Client: The target is a bacterial hemagglutinin, possibly just one domain of it.

Target sequence: MYQFFELEFGKSLKKKSAKTKIQYDGQSIYKVANKTDNPHLKKGDGYYLDALHGDHIEVINKRGNVKAVLNLDGTLNEKKTEEALKQGRKVKGWK

Starting minibinder: MSLEELINEAFKRIKNKESKKDLIKIASLVSKIIKKMEGSKKDILTLKMLLQDLRYDIEDFDEEMYKQDLKFIKETLKRYSKKLNQ

Structure prediction before any mutation:
């Protein structure tokens, strides 16, 4: 996670985020605490770094459903997003 | 209705929304637009996600959030429309 926050997109997103006590697959979930200009990162969404390779983030909506997978530059990863939507991936306990 | 007509109707309804019923009609219209869209997979996926967010925010009647959803929906439809006219 710290390496992501050193990248241009990650730095900007961190300033609008709050770390939560909730984890998914060993990764801390961060909450978007302020509005962003990215349609995939709304206030109240959560995000976490991929545990396997750390090369993308998964975004969860206020119901805990994964709604988008973003590359580390903030662009939509279309293929991984479609896969996550098909799997119906959900983070339990997300508020 | 054609895709262009549906998009123009969406812009009109977003501008004139007054009630939860109006918001539900906008969500239905966006769903119809998505079914007719071709090409830009990114815009299609973006609208699908925004539609789901909009439906949750309508259910909660969370004005700050559904206004943000509609803003992004409008911006995405504008961007897609420009591609259609090229």
């Amino acid at each position: 996670m710290y390496q992501f926050f050193e990248l241009e997109f990650g730095k900007s997103l961190k300033k609008k985020s709050a770390k939560t006590k909730i984890q998914y697959d060993g990764q801390s979930i961060y909450k978007v605490a302020n509005k962003t200009d990215n349609p995939h990162l709304k206030k109240g969404d959560g995000y976490y770094l991929d545990a396997l390779h750390g090369d993308h983030i998964e975004v969860i909506n206020k119901r805990g459903n994964v709604k988008a997978v973003l590359n580390l530059d903030g662009t939509l990863n279309e293929k991984k997003t479609e896969e996550a939507l098909k799997q119906g991936r959900k983070v339990k306990g997300w508020k | 209705m054609s895709l262009e007509e549906l998009i123009n109707e969406a812009f009109k309804r977003i501008k004139n929304k007054e009630s939860k019923k109006d918001l539900i009609k906008i969500a239905s219209l966006v769903s119809k637009i998505i079914k007719k869209m071709e090409g830009s997979k990114k815009d299609i996926l973006t609208l699908k996600m925004l539609l789901q967010d909009l439906r949750y925010d309508i259910e909660d009647f969370d004005e700050e959030m559904y206004k943000q959803d509609l803003k992004f929906i409008k911006e995405t439809l504008k961007r897609y429309s420009k591609k259609l006219n090229q």

Consultant: All the structures and outcomes here are computed predictions, with no experimental check behind them.

Client: What happens with D53->F and E59->L in the binder?

Consultant: This variant is predicted to bind far more weakly than the parent, the starting design. In helix 3, D53 forms salt bridges with the target's K42 and K67, and E59 with its R63. The variant has no reliable modelled placement. Hydrophobic side chains cannot pair with those positive charges, a likely cost, though the two edits cannot be judged separately.

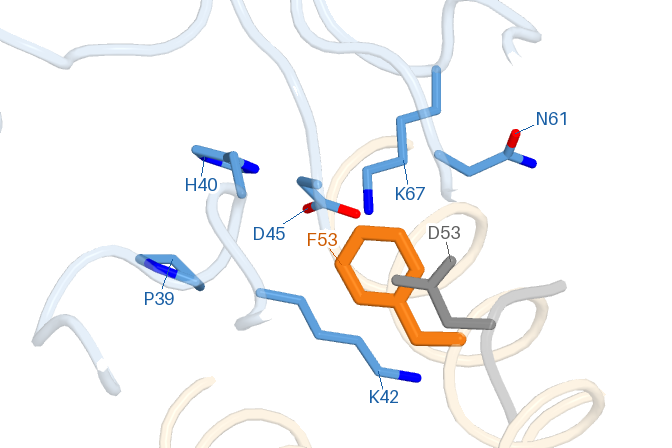
D53->F near target K42, D45 and K67, with the old side chain gray, the new one orange and target residues blue. Throughout, dashed lines are the polar contacts of just the one model drawn; the text follows the consensus of the predictions, so the two can differ.

Client: What about D60->W?

Consultant: Predicted affinity is far lower. The binder's D60, in helix 3, pairs with K62 and R63 on a target loop, and with tryptophan there is no trustworthy pose. The lost charge, the added bulk or both could be responsible.

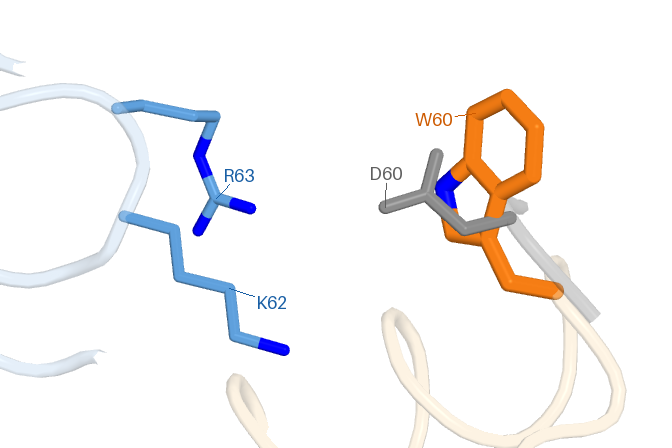
D60->W beside target K62 and R63.

Client: And M65->E?

Consultant: The modelled interaction is essentially unchanged, so the parent stays. In helix 4, M65 rests against the target's K43. Glutamate instead makes a salt bridge with target K42, which the binder's F72 now also touches. The new contacts appear to roughly offset the old one.

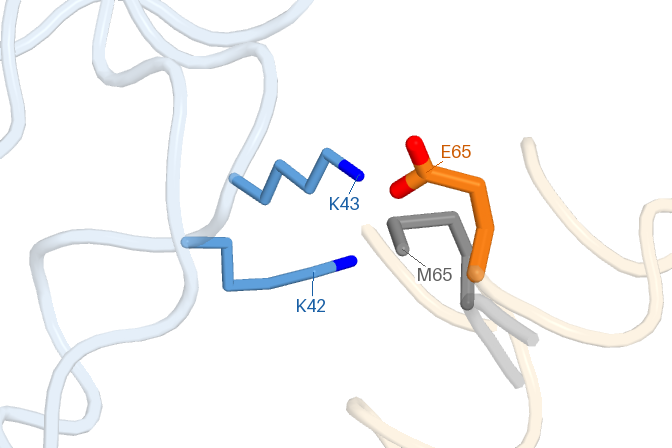
M65->E with target K42 and K43.

Client: How do L45->Y and D57->K fare together?

Consultant: They underperform badly in silico. In the parent's helix 3, L45 nestles against target L76, E78 and E82, while D57 pairs with target K42 and K62. The variant cannot be placed with confidence. Lysine may be repelled by those lysines, and tyrosine may crowd the leucine's site, but neither edit is isolated.

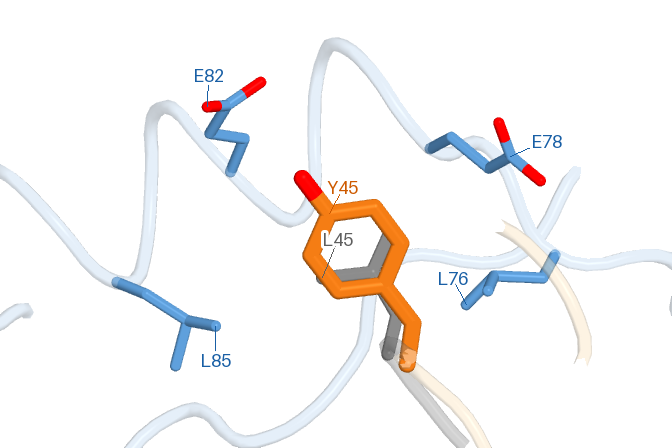
L45->Y among target L76, E78, E82 and L85.

Client: What do D60->E and D69->N do?

Consultant: The modelled interaction gets much weaker, with no dependable pose. Glutamate keeps the charge that D60 offers target K62 and R63, but extends it farther. Asparagine removes the charge that D69, in helix 4, offers target K42. Either altered reach or lost attraction could explain it.

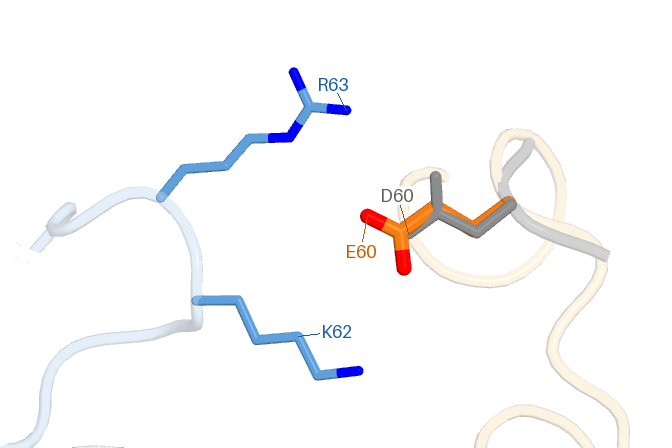
D60->E next to target K62 and R63.

Client: How about F72->A?

Consultant: Predicted affinity is lower. The ring of F72, in helix 4, lies against the target loop at D37, N38 and P39. With alanine the binding arrangement is uncertain, perhaps because a methyl group leaves too little to cover that loop.

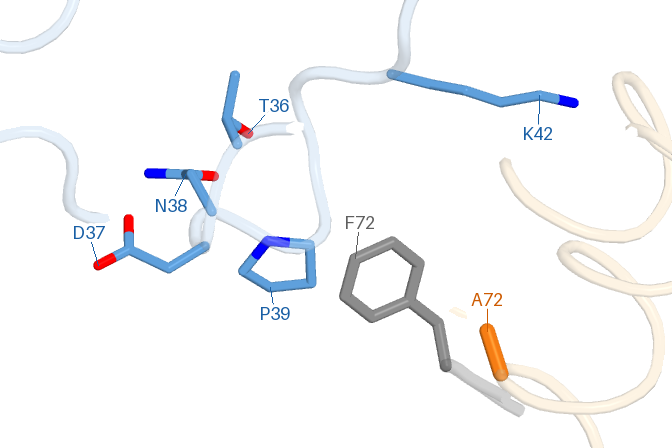
F72->A by target D37, N38 and P39.

Client: What does Y56->L do?

Consultant: It outperforms the parent in silico and takes its place. Y56, in helix 3, touches target N61 and R63 and hydrogen-bonds to N65. Leucine gives up that bond but contacts N61, K62 and R63, while the binder's T46 loses touch with target P39. A compact hydrophobic group may fit this loop better, lying along the nonpolar stems of the lysine and arginine.

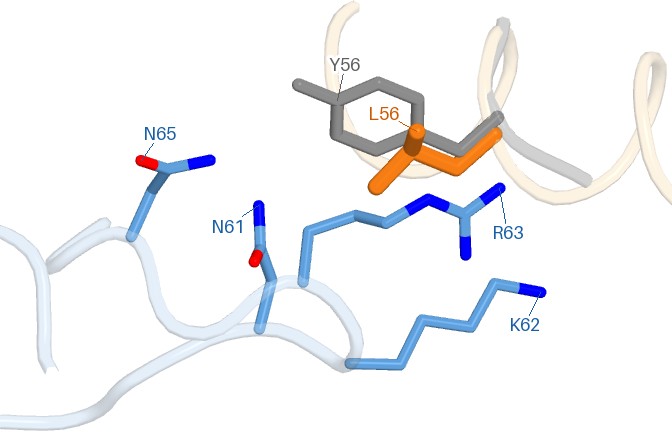
Y56->L with target N61, K62, R63 and N65.

Client: And Q52->M?

Consultant: Predicted affinity stays about level, and the edit is not kept. In helix 3, Q52 only grazes target K67, and methionine only grazes target L85. Binder T46 regains target P39, but binder L56 loses target N61 and binder E64 loses its salt bridge to target K35. Neither side chain seems to contribute much here.

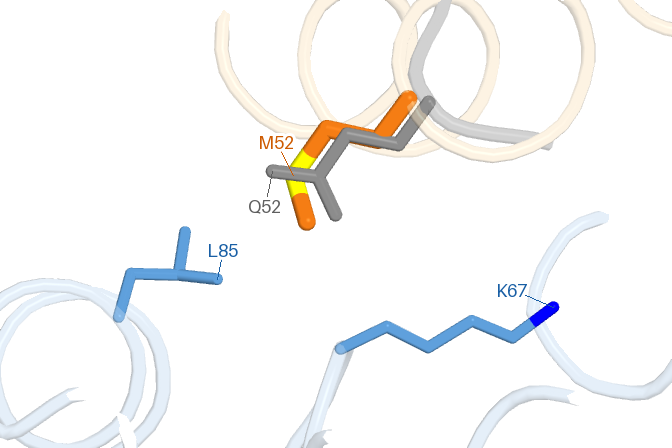
Q52->M near target K67 and L85.

Client: What comes of L54->F, F61->G and M65->E?

Consultant: This variant is predicted to bind more tightly and becomes the parent. Position 54 in helix 3 and position 61 in the following loop make no persistent target contact, before or after. E65 trades methionine's contact with target K43 for a salt bridge and a backbone hydrogen bond with K42. Binder L45 also gains target T81, and binder F72 gains K42.

M65->E alone made little difference on an earlier parent, so the credit belongs to the set. The other edits might act through the binder's own shape.

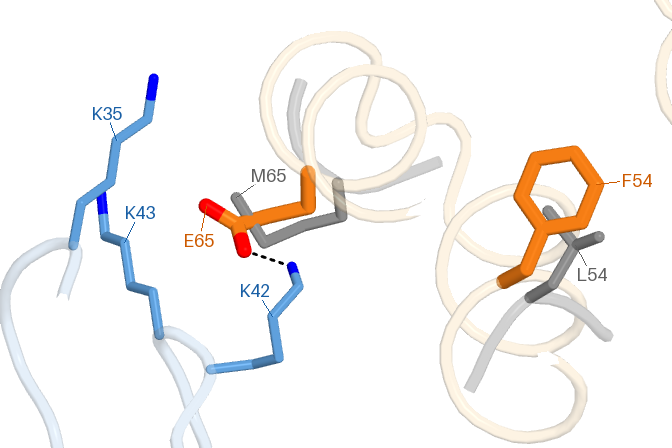
M65->E and L54->F, shown with target K35, K42 and K43.

Client: What about D53->E, D57->K and E64->D?

Consultant: Predicted affinity drops sharply, and no convincing pose emerges. D53 pairs with target K67 while sitting near the like-charged D45, D57 pairs with target K42 and K62, and E64, in helix 4, with target K35. Two edits change an acid's length, and the other reverses a charge. That reversal is a natural suspect, since the earlier variant containing it also fared poorly, but it never appears alone.

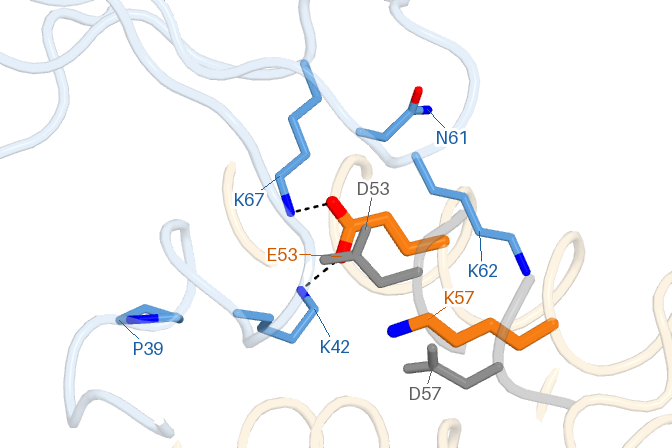
D53->E and D57->K near target K42, K62 and K67.

Client: How does F72->Q compare?

Consultant: It performs about equally in silico, so phenylalanine stays. In this parent F72 lies against target P39 and K42, whereas glutamine just brushes P39. Binder K48, Q52 and D53 gain contacts with target L85, N61 and K42 respectively, while binder K41, T46 and Q68 lose theirs with target E78, H40 and K42. The ring thus seems replaceable when other contacts compensate, although alanine fell short on the starting design.

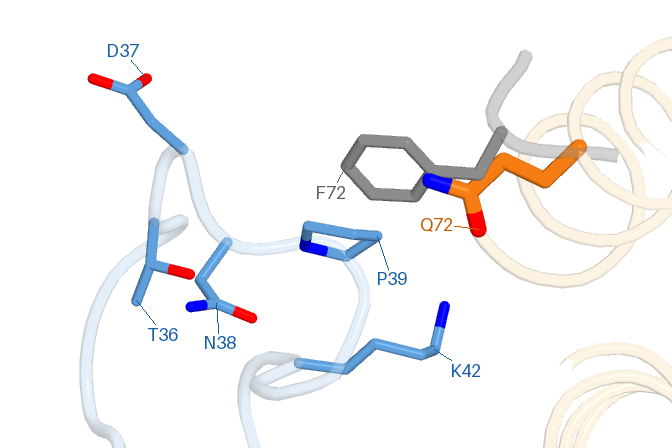
F72->Q beside target N38, P39 and K42.

Client: And L45->F?

Consultant: The modelled interaction gets weaker. L45 fits against target L76, E78, T81 and E82. Phenylalanine keeps these except T81, and the nearby binder K41 stops packing against target E78 and E82. The larger, rigid ring probably holds this end of helix 3 less snugly against the target's helix.

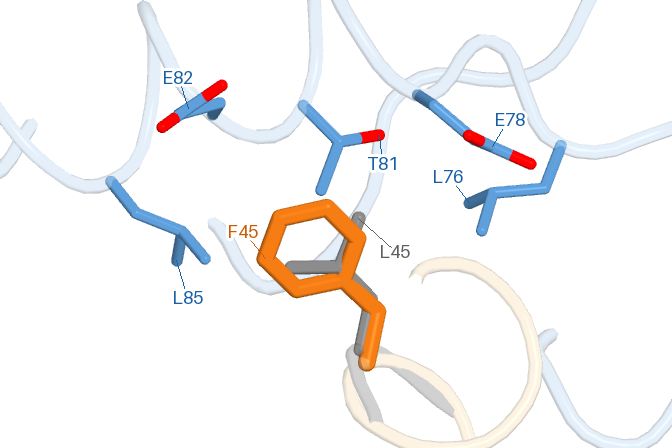
L45->F among target L76, E78, T81 and E82.

Client: What happens with K48->M and M49->F?

Consultant: Predicted affinity is higher, and both helix 3 edits carry forward. Position 48 has no lasting target contact with either residue. M49 touches target H40 and K67, while phenylalanine reaches K67, T81 and L85. Binder F72 gains target N38, and binder L45 loses target T81. The ring's new packing may help, as may removing a positive charge near a lysine-rich surface, but their shares are unknown.

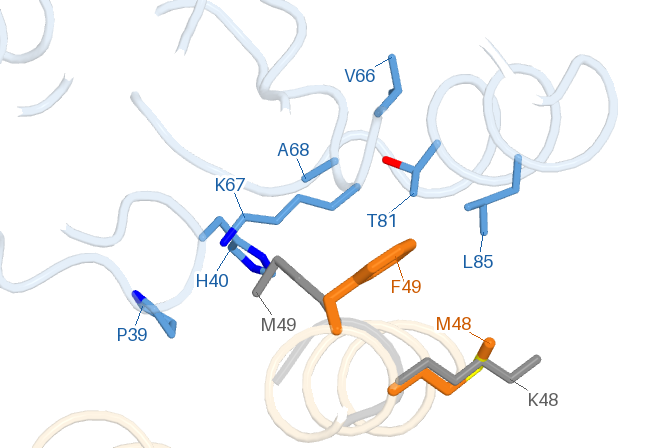
M49->F and K48->M with target H40, K67, T81 and L85.

Client: How about F49->Y with D53->N?

Consultant: The pair is predicted to bind much more weakly, and its placement is unreliable. Tyrosine adds a hydroxyl to the ring that meets target K67, T81 and L85. Asparagine removes D53's charge, and with it both the salt bridge to target K67 and the possible repulsion from target D45. A poorly accommodated hydroxyl or the lost salt bridge could each be the cause.

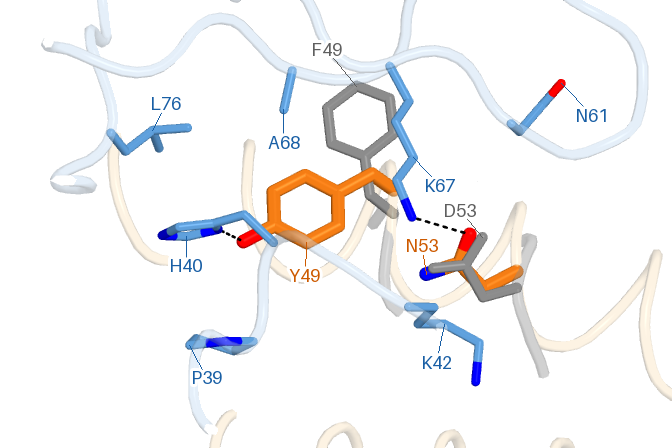
F49->Y and D53->N near target H40, K42 and K67.

Client: And F49->G?

Consultant: It outperforms the parent in silico and replaces it. The ring's packing against target K67, T81 and L85 shrinks to a faint contact with K67. However, binder L45 recovers target T81, binder M48 reaches target L85, and binder Q52 hydrogen-bonds to target N61. The binder's K42 loses target E78, and its F72 loses target N38.

Glycine usually destabilizes a helix, but here the freed space may let neighbouring side chains settle against the target. The ring is evidently not required in this model.

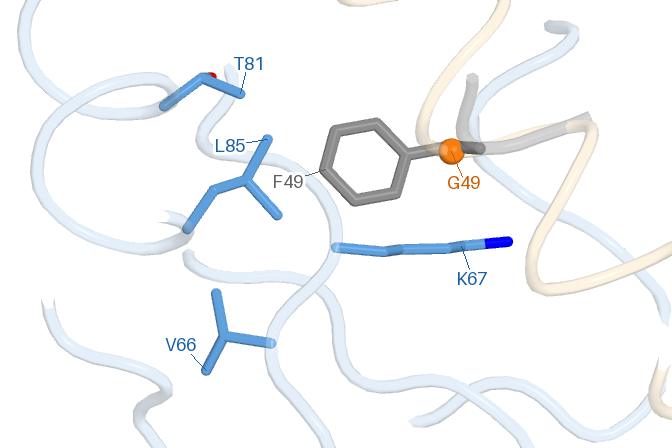
F49->G with target K67, T81 and L85.

Client: What do L56->V, E64->Q and E65->D do?

Consultant: The modelled interaction becomes far weaker, so the parent stays. Valine keeps leucine's contacts with target K62 and R63 but misses N61. Q64 loses glutamate's packing and salt bridge with target K35. D65 retains the backbone hydrogen bond with target K42, but its salt bridge moves from K42 to K62. Binder D62 also picks up target K62, while binder D60 lets go of it. Shorter side chains and a lost charge seem to disturb the pairing, though no single edit can be blamed.

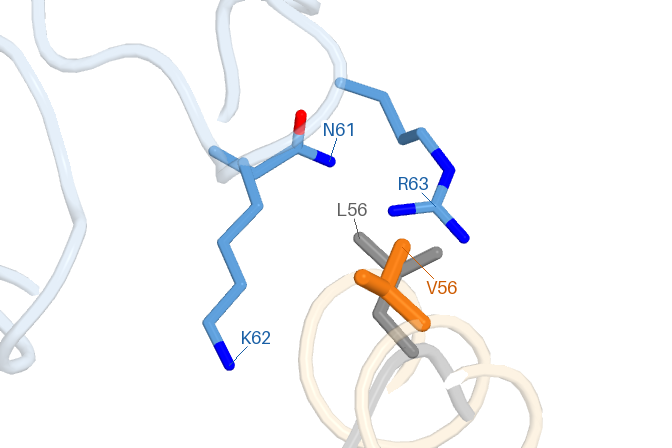
L56->V against target N61, K62 and R63.

Client: Which design is best overall?

Consultant: The variant that introduces G49. Relative to the start it carries K48->M, M49->G, L54->F, Y56->L, F61->G and M65->E. Its predicted affinity is far higher, and its interface is modelled with confidence.

Final sequence: MSLEELINEAFKRIKNKESKKDLIKIASLVSKIIKKMEGSKKDILTLMGLLQDFRLDIEDGDEEEYKQDLKFIKETLKRYSKKLNQ

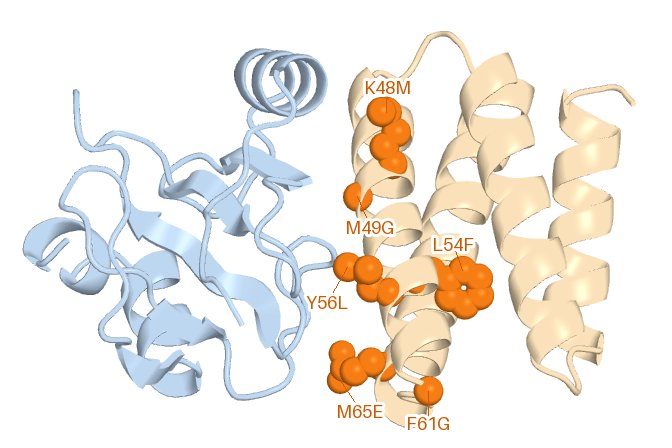
The whole final complex, with the target pale blue, the binder pale orange and side chains that differ from the start as orange spheres.

Client: What does this target want from a binder?

Consultant: The predictions favor acidic side chains along helices 3 and 4, facing the target's basic residues. Binder D53 meets target K67, D57 meets K42 and K62, E59 meets R63, and D60 meets K62 and R63. In helix 4, E64 meets target K35, while E65 and D69 meet K42. At the other end the charges swap, with binder K41 pairing with target E82.

They also favor modestly sized hydrophobic groups: binder L45 against target L76 and the helix bearing T81, L56 against the target's N61 to R63 loop, and M48 by target L85, with glycine leaving room at binder position 49. Binder T46 covers target P39 and H40, and binder Q52 and Q68 hydrogen-bond to target N61 and the T36 backbone. Phenylalanine or glutamine serves at binder position 72.

The predictions disfavor aromatic rings at binder positions 45 and 56, tryptophan at 60 and alanine at 72. They also argue against neutralizing, reversing or resizing the interface acids, though most of that evidence comes from combined edits.